The target was a DUF5133 domain-containing protein from Streptomyces.

Target sequence: MLMPHPEVLRRLLAEYEAAAVDEPAGATGEPGPRTRDLAYTLCVSTGTRDVRRALEAARRQLADALEPAPVPGGAHAGVAD

Starting antibody Fv, with heavy chain (HC) and light chain (LC) each numbered sequentially: VH: QVQLQESGPGLVKPSETLSLTCTVSGFSITLSIWHWVRQAPGKGLEWLGVILINGFTQYNTPFTSRLTISVDTSKNQFSLKLSSVTAADTAVYYCARDTTGEFQHWGQGTLVTVSS VL: EIVLTQSPDFQSVTPKEKVTITCRASQSVSKGLHWYQQKPDQSPKLLIKHASESVSGIPSRFSGSGSGTDFTLTINSLEAEDAATYYCQQSRGFPSTFGQGTKLEIK

The predicted pose of the binder on its target:
């Protein structure tokens, strides 16, 4: 499955992170409705089976697109992996 | 407030290309996953395919050679093209928003008739 | 491809009765099974998501149960307006698939 364009991933990740702040997990760890919706979209868009893997894939993709790769490029904050 | 609206020609000649557009309002197309579903008269629902904002698509197996789904983020729209149509492609066509696998929001549907 | 088989295909029912519709998947879909109601000339309407989760705006007489391969939609006390065709849909994987439908009519 092809990864989404970095601009799409960045927006999707930002919306997910905002939702997670706005909707703290319940007592049993279940996410709020908007967080759950965005996690699903991240999973499908990254071809991963859970949100943790989806976040890793998205952050890695963003790091590759925004940082100087092993080849020259601009400096940007990256996703650790 | 999330609304989906199908538009396009209601009549298409055999062997030509069926072309439809779904206009999304009240929600950014970049934040969800979008599907096309159809229903032939008197028949059940048939899933056609899905698109993500980056242009990734997956089509139902019978349609892989004829179906193209695309997105236009500047217009908040996604589209369907089905080539080489026959009378078997006569159906009501729906666009739908995938929330967490379920289709919470549907367009009203548009009938496309394939007739000589 | 995951095939969904509904039972029955058709049922004539009396108001106030309890109605049960089943959906069987050809392989496990876990809780990724959703139910829709469709009235003539209307778009499908989501009734139950993720096997048993309620949907805002849907009457409480509709409930769902099941996991894996066997699922049930229950209408606890049928209303006349519930005459419609009902579909199950799985979202475990692509292609997403629908059951063939169950048509309910009022006697």
């Amino acid at each position: 499955m092809l990864m989404p364009h970095p601009e799409v991933l960045r927006r999707l990740l930002a919306e997910y992170e905002a939702a997670a702040v706005d909707e703290p997990a319940g007592a049993t760890g279940e996410p709020g409705p908007r967080t759950r919706d965005l996690a699903y979209t991240l999973c499908v868009s990254t071809g991963t089976r859970d949100v943790r893997r989806a976040l890793e894939a998205a952050r890695r993709q963003l790091a590759d697109a925004l940082e100087p790769a092993p080849v020259p490029g601009g400096a940007h904050a990256g996703v650790a992996d | 407030q999330v609304q989906l609206q199908e538009s396009g020609p209601g009549l298409v000649k055999p062997s030509e290309t069926l072309s439809l557009t779904c206009t999304v309002s009240g929600f950014s197309i970049t934040l969800s996953i979008w599907h096309w579903v159809r229903q032939a008269p008197g028949k059940g629902l048939e899933w056609l395919g899905v698109i993500l904002i980056n242009g990734f698509t997956q089509y139902n197996t019978p349609f892989t050679s004829r179906l193209t789904i695309s997105v236009d983020t500047s217009k908040n729209q996604f589209s369907l093209k089905l080539s080489s149509v026959t009378a078997a492609d006569t159906a009501v066509y729906y666009c739908a928003r995938d929330t967490t696998g379920e289709f919470q929001h549907w367009g009203q549907g548009t009938l496309v008739t394939v007739s000589s | 491809e995951i095939v969904l088989t509904q039972s029955p295909d058709f049922q004539s029912v009396t108001p106030k009765e309890k109605v049960t519709i089943t959906c069987r998947a050809s392989q496990s879909v876990s809780k990724g099974l959703h139910w829709y109601q469709q009235k003539p000339d209307q778009s499908p309407k989501l009734l139950i998501k993720h096997a048993s989760e309620s949907v805002s705006g849907i009457p409480s007489r509709f409930s769902g149960s099941g996991s894996g391969t066997d699922f049930t939609l229950t209408i606890n006390s049928l209303e006349a307006e519930d005459a419609a065709t009902y579909y199950c849909q799985q979202s475990r994987g692509f292609p997403s698939t629908f059951g063939q439908g169950t048509k309910l009519e009022i006697k």

Every structure and binding outcome described here was computed rather than measured.

The first trial changed LC Phe94 to Leu in CDR-L3. The starting design had no reliable pose on the target, so the phenylalanine's contacts were unknown. The replacement was predicted to strengthen binding, and this variant became the template, the design on which further replacements were made. LC Leu94 held no consistent contact with the target, leaving the gain unexplained.

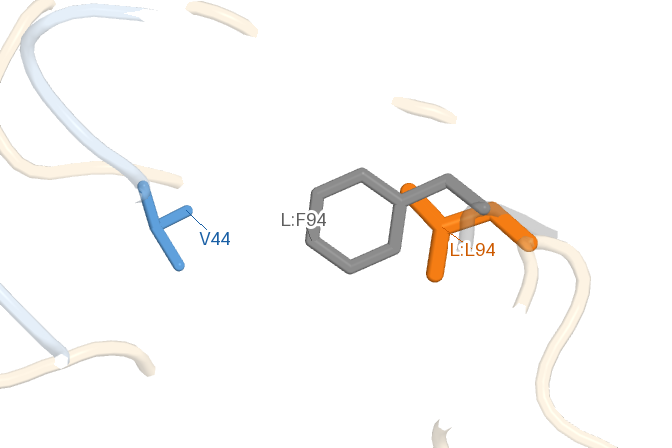
LC Phe94 to Leu near target Val44, with the old side chain in gray, the new one in orange and the target in blue. In every panel, a dashed line is a polar contact in that particular model; the discussion ignores those that don't recur across predictions.

Trial 2 changed LC Gly32 to Asp, at a CDR-L1 position with no stable target contact. The replacement was predicted to be neutral and was not kept. The aspartate found no partner either, which probably explained why the added charge mattered so little.

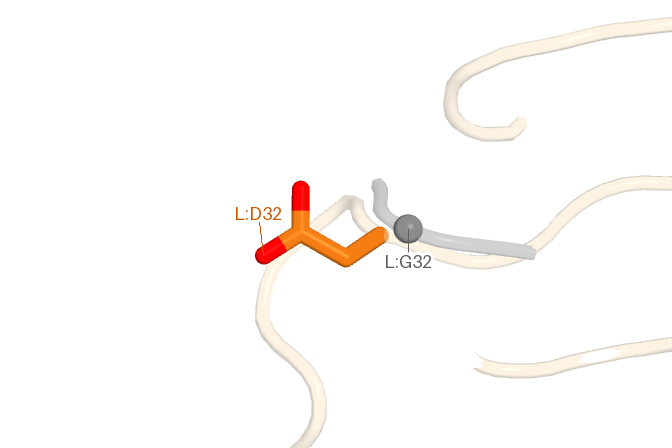
LC Gly32 to Asp, with no target residue near enough to draw.

Trial 3 combined HC Leu31 to Ser, HC Ile53 to Pro and HC Thr99 to Val, one in each heavy-chain CDR. The leucine had rested against target Arg11, Leu12 and Glu15, the isoleucine against target Pro4, Val8 and Ser45, and the threonine against target Asp37. The variant greatly underperformed the template in silico. It could not be placed reliably on the target. Losing the leucine's nonpolar bulk was one plausible cause, although the three effects could not be separated.

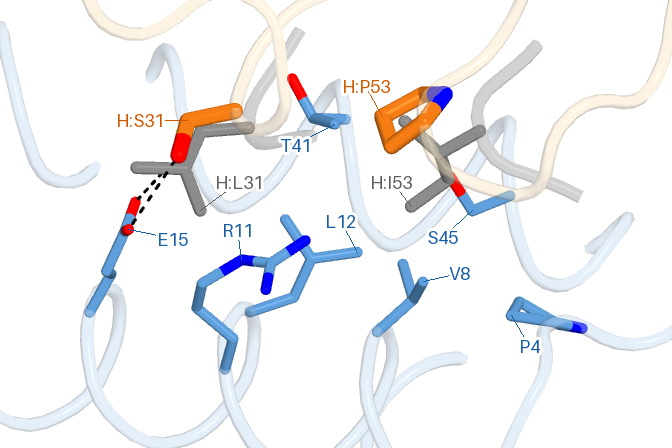
HC Leu31 to Ser and HC Ile53 to Pro, with target Pro4, Val8, Arg11, Leu12, Glu15 and Ser45.

In trial 4, HC Thr30 to Ser in CDR-H1 accompanied HC Leu52 to Phe and HC Ile53 to Pro in CDR-H2. The threonine had touched target Val8, the leucine target Met1 and Val44, and the isoleucine target Pro4, Val8 and Ser45. Binding was predicted to weaken sharply. No dependable pose emerged, perhaps because reshaping three side chains spoiled the fit to this largely nonpolar surface.

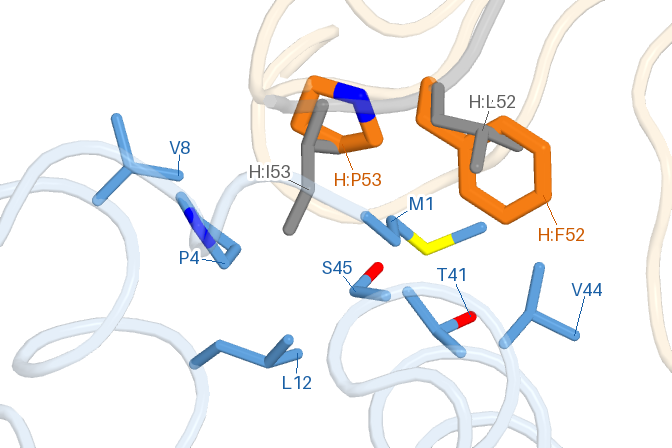
HC Leu52 to Phe and HC Ile53 to Pro, overlaid on the template's pose near target Met1, Pro4, Val8, Val44 and Ser45.

Trial 5 changed only HC Thr100 to Gln in CDR-H3, where the threonine had lain against target Arg36 and Tyr40. This was predicted to be deleterious, and the template stood. The pose became uncertain, suggesting that the longer, more flexible side chain was poorly accommodated in this particular background.

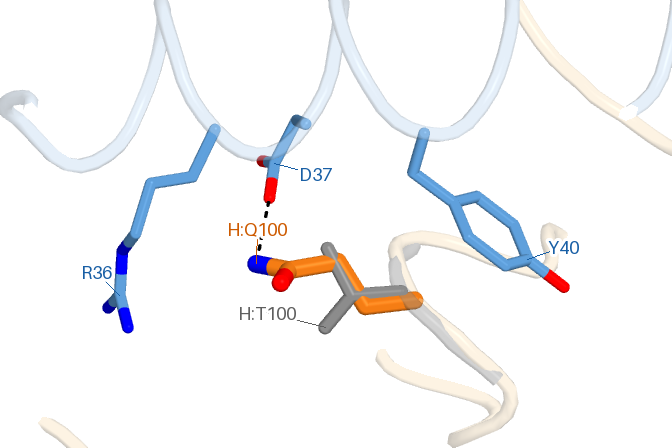
HC Thr100 to Gln beside target Arg36, Asp37 and Tyr40.

Trial 6 brought together HC Ile53 to Pro, HC Thr57 to Ala and HC Thr100 to Gln. HC Ile53 had contacted target Pro4, Val8 and Ser45, and HC Thr100 target Arg36 and Tyr40, while HC Thr57 in CDR-H2 had no regular partner. The combination outperformed the template in silico, and all three replacements were carried forward.

In a shifted pose, HC Gln100 still lay against target Arg36 and Tyr40 and added a hydrogen bond to target Asp37. HC Pro53 only grazed target Val8, Thr41 and Ser45, and HC Ala57 made no lasting contact. HC Asn54 moved from target Pro4 to His5 and lost its hydrogen bond to the backbone of target Leu2, while HC Arg97 lost a salt bridge to target Asp37. Since glutamine alone had been unfavorable, its value apparently depended on its companions. Proline restricts the backbone and may have favored a pose in which the glutamine's amide could reach its partner.

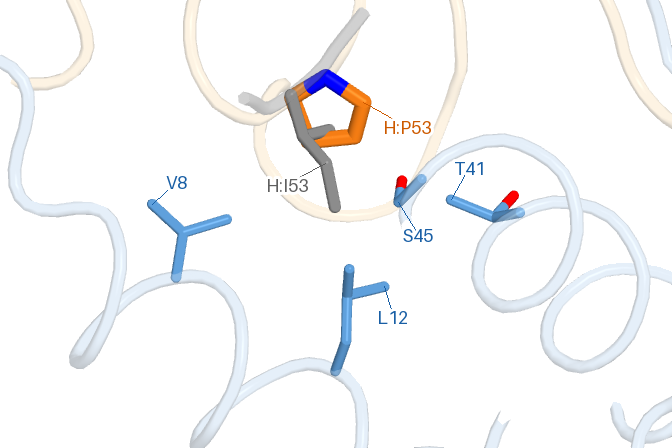
HC Ile53 to Pro near target Val8, Leu12, Thr41 and Ser45, with the previous binder overlaid on the new pose.

Trial 7 made the replacements HC Phe56 to Trp, HC Thr99 to Arg and HC Gln100 to Trp. The phenylalanine, in CDR-H2, had lacked a stable contact, the threonine had brushed target Asp37 and Tyr40, and the glutamine had engaged target Arg36, Asp37 and Tyr40. The set was predicted to be strongly deleterious. Yet contacts formed as the pose moved: HC Trp56 reached target Leu2, HC Arg99 made a salt bridge with target Asp37, and HC Trp100 met target Arg36, Ala39 and Tyr40, hydrogen-bonding to that arginine's backbone. These may not have repaid the loss of the glutamine's hydrogen bond and of the contact between HC Leu31 and target Arg11.

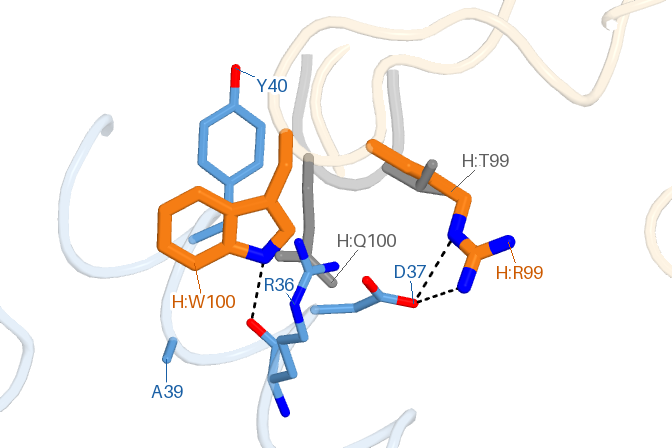
HC Thr99 to Arg and HC Gln100 to Trp, with target Arg36, Asp37, Ala39 and Tyr40.

Trial 8 changed HC Gln100 to Phe, exchanging the amide bonded to target Asp37 for an aromatic ring. Predicted binding weakened greatly. The model gave no trustworthy pose, plausibly because phenylalanine added rigid bulk beside the aspartate while offering it no hydrogen bond.

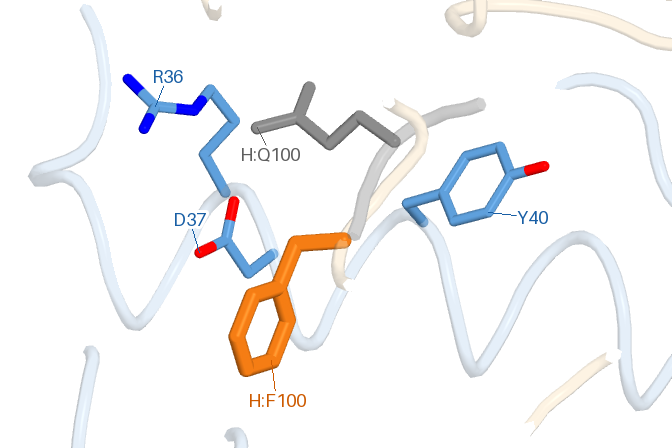
HC Gln100 to Phe beside target Arg36, Asp37 and Tyr40.

Trial 9 joined HC Leu31 to Ser and HC Ile33 to Leu in CDR-H1 with LC Arg92 to Tyr in CDR-L3. HC Leu31 had covered target Arg11, Leu12 and Glu15, its backbone hydrogen-bonded to target Thr41. HC Ile33 had touched target Tyr40, Thr41 and Val44, and LC Arg92 had sat near the like charge of target Arg49. In silico, the variant underperformed by a wide margin. With no settled pose, the cause was unclear, but disrupted CDR-H1 packing may have outweighed any relief of repulsion.

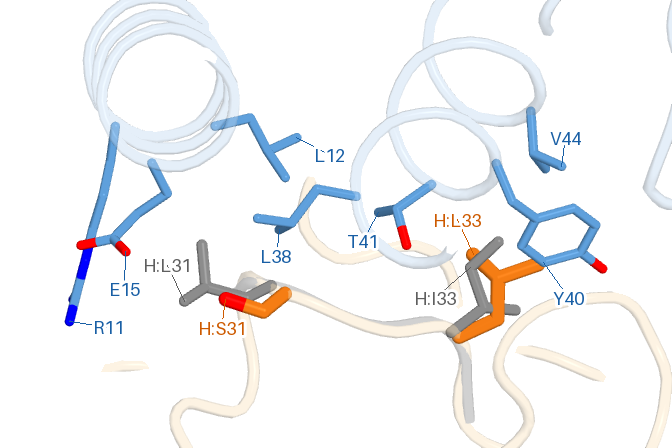
HC Leu31 to Ser and HC Ile33 to Leu, overlaid on the template's pose near target Arg11, Leu12, Glu15, Tyr40, Thr41 and Val44.

Trial 10 tested HC Leu52 to Phe alone, where the leucine had rested on target Val44. The replacement was predicted to weaken binding substantially. The ring touched target Met1 as well as Val44, but the pose shifted and HC Ile33 lost target Thr41. HC Asn54 left target His5 for its earlier partners, target Leu2 and Pro4, and HC Arg97 regained its salt bridge. The larger ring seemed to push the binder into a less favorable position.

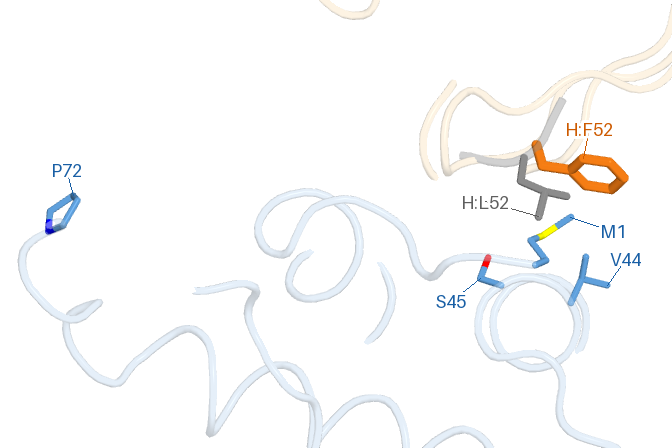
HC Leu52 to Phe among target Met1, Val44, Ser45 and Pro72.

Trial 11 combined HC Leu31 to Ser, HC Leu52 to Phe and HC Gln100 to Glu. The old residues had contacted the target around Arg11, Val44 and Asp37, respectively. Together the replacements were predicted to be highly deleterious. No convincing pose remained. The phenylalanine had already been costly alone, and the glutamate may also have been repelled by target Asp37.

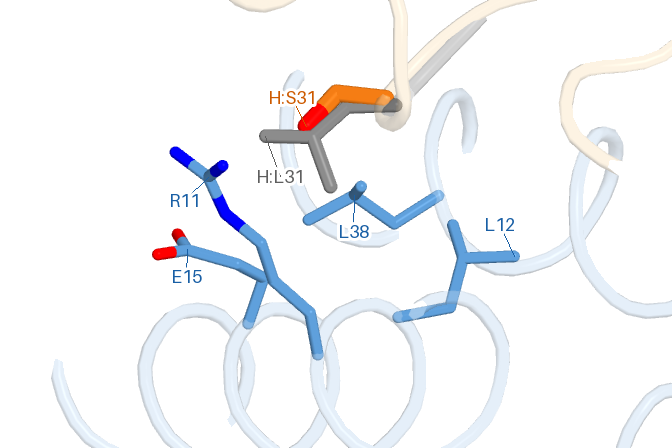
HC Leu31 to Ser, overlaid on the template's pose near target Arg11, Leu12, Glu15 and Leu38.

Trial 12 comprised HC Ser32 to Gln, LC Arg92 to Glu and LC Leu94 to Ser. The CDR-H1 serine had lightly touched target Thr41, the arginine had been near target Arg49, and the leucine had no consistent partner. This variant heavily underperformed in silico. LC Glu92 did form a salt bridge with target Arg49, while neither other new residue held a contact. The contacts did not explain so large a loss, but an attractive charge pair was evidently not enough to prevent it.

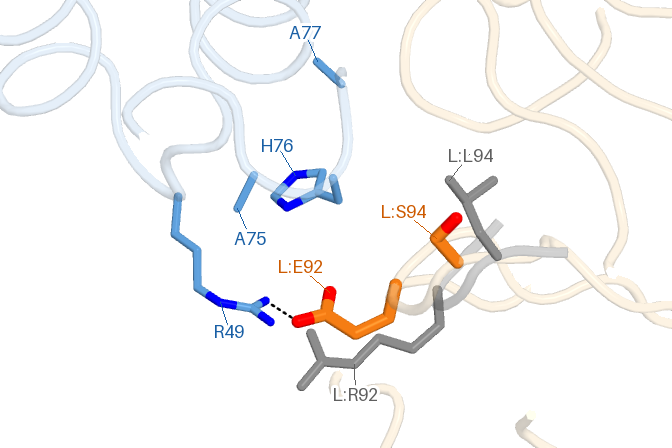
LC Arg92 to Glu and LC Leu94 to Ser, with target Arg49, Ala75, His76 and Ala77.

Trial 13 changed HC Gln100 to Pro at the contact with target Arg36, Asp37 and Tyr40. Much weaker binding was predicted. The pose was unresolved, perhaps because proline both constrained the loop and could not donate a hydrogen bond.

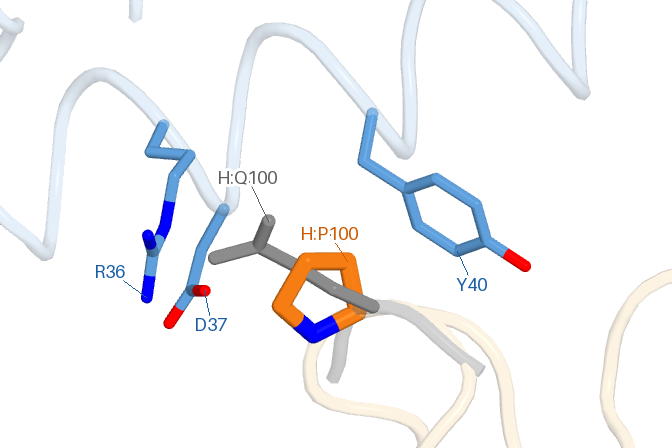
HC Gln100 to Pro beside target Arg36, Asp37 and Tyr40.

Trial 14 changed HC Asn54 to Asp in CDR-H2. The asparagine had leaned on target His5 and hydrogen-bonded to it through its own backbone. The replacement was predicted to be deleterious. The aspartate lay against target Pro4 and Val8 instead, in a shifted pose where HC Arg97 regained its salt bridge but HC Ile33 lost target Tyr40. A charged group probably suited these nonpolar neighbors less well than a neutral amide.

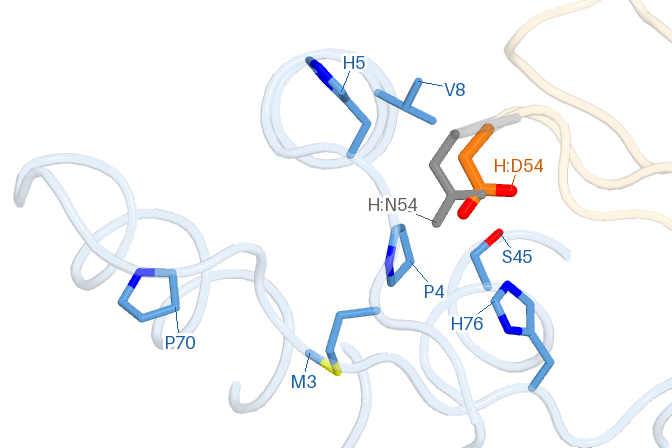
HC Asn54 to Asp, with nearby target residues including Met3, Pro4, His5 and Val8.

Trial 15 altered CDR-H3 through HC Asp98 to Glu, HC Gln100 to Glu and HC Gly101 to Met. The aspartate and the glycine's backbone had both hydrogen-bonded to target Tyr40, and the glutamine to target Asp37. The changes were predicted to weaken binding severely. No reliable pose was found. Longer side chains around the tyrosine and an extra negative charge could each have disturbed those bonds.

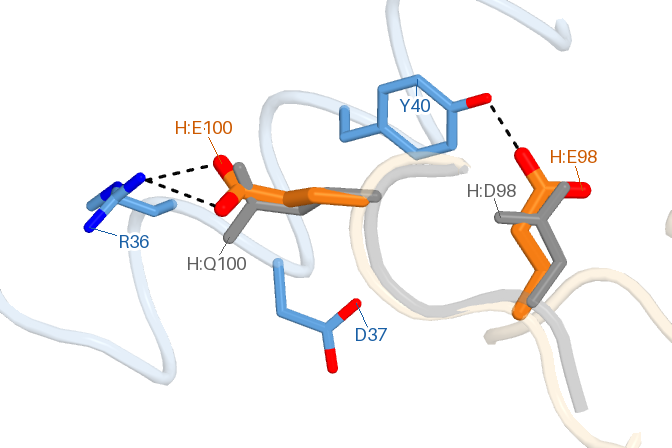
HC Asp98 to Glu and HC Gln100 to Glu, with target Arg36, Asp37 and Tyr40.

In trial 16, HC Ser32 to Asn replaced a residue that had only skimmed target Thr41. It was predicted to be strongly deleterious. The binder no longer had a well-defined placement. So light a contact hardly explained this, though together with trial 12 it suggested that there was room only for a small side chain.

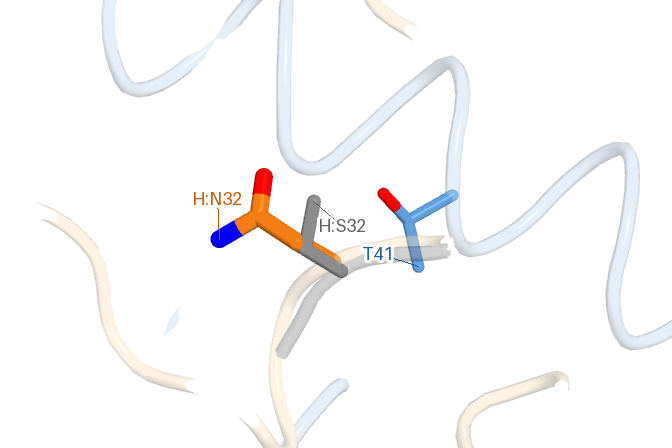
HC Ser32 to Asn beside target Thr41.

Trial 17 changed HC Leu31 to Tyr, where the leucine had covered target Arg11, Leu12 and Glu15. The replacement was predicted to be beneficial and entered the template. The tyrosine kept target Arg11 and Glu15, traded target Leu12 for Leu38, and preserved the backbone hydrogen bond to target Thr41. Elsewhere, HC Asn54 gained a hydrogen bond to target His5 and HC Arg97 recovered its salt bridge, while HC Ile33 lost target Tyr40 and Thr41. A broad ring with a polar tip probably suited this mixed patch of charged and nonpolar residues.

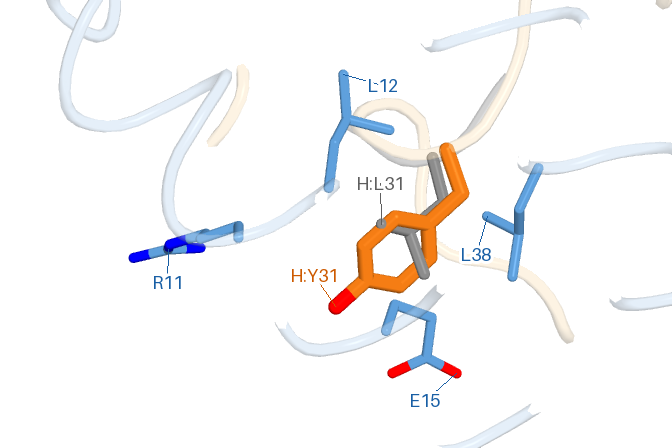
HC Leu31 to Tyr among target Arg11, Leu12, Glu15 and Leu38.

Trial 18 changed HC Asp98 to Gly, where the aspartate had both pressed against and hydrogen-bonded to target Tyr40. The variant greatly underperformed the template in silico. It lacked a credible pose, probably because glycine removed those interactions and loosened CDR-H3.

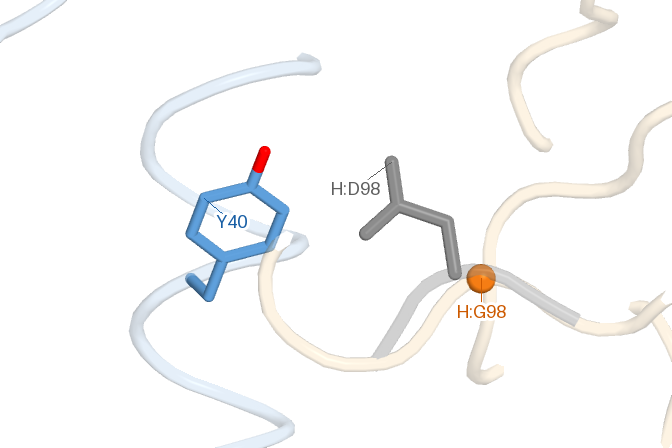
HC Asp98 to Gly beside target Tyr40.

The best design overall was that of trial 17, carrying HC Tyr31, Pro53, Ala57 and Gln100 together with LC Leu94. It far outperformed the starting design in silico, and its interface was predicted with moderate confidence.

Final sequence: VH: QVQLQESGPGLVKPSETLSLTCTVSGFSITYSIWHWVRQAPGKGLEWLGVILPNGFAQYNTPFTSRLTISVDTSKNQFSLKLSSVTAADTAVYYCARDTQGEFQHWGQGTLVTVSS VL: EIVLTQSPDFQSVTPKEKVTITCRASQSVSKGLHWYQQKPDQSPKLLIKHASESVSGIPSRFSGSGSGTDFTLTINSLEAEDAATYYCQQSRGLPSTFGQGTKLEIK

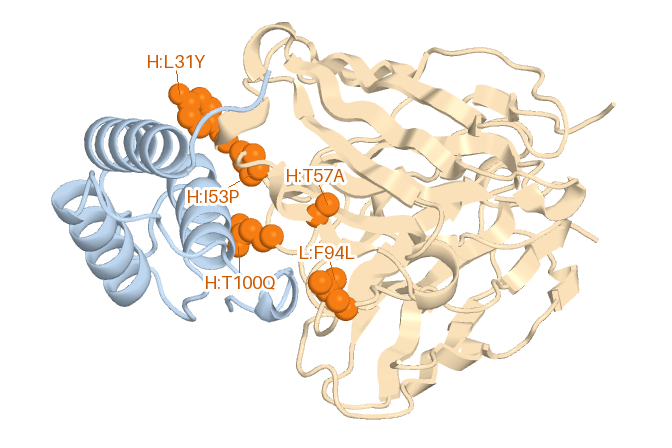
The final complex, with the target in pale blue, the binder in pale orange and side chains differing from the start as orange spheres.

The predictions favored an interface carried mainly by the heavy chain. In CDR-H1, they preferred a large aromatic residue, HC Tyr31, against target Arg11, Glu15 and Leu38, next to a small HC Ser32. Aliphatic HC Ile33 and Leu52 covered target Val44, and the neutral amide of HC Asn54 met target His5. In CDR-H3, they favored polar partners: HC Asp98 and the backbone of HC Gly101 for target Tyr40, and HC Arg97 and Gln100 for target Asp37, with the glutamine favored only in the company of HC Pro53 and Ala57. In the final model, HC Phe56 also touched target Val71 and LC Leu94 touched target Ala75 and Ala77, while the untested framework residues HC Asp72 and Thr73 bonded to target Met1.

The predictions disfavored a ring at HC 52, a negative charge at HC 54, a larger residue at HC 32, glycine at HC 98, and phenylalanine or proline at HC 100. Serine at HC 31 and glutamate or tryptophan at HC 100 also appeared unfavorable, though they were tried only in combinations. New contacts, even salt bridges, did not guarantee stronger predicted binding when the surrounding fit changed.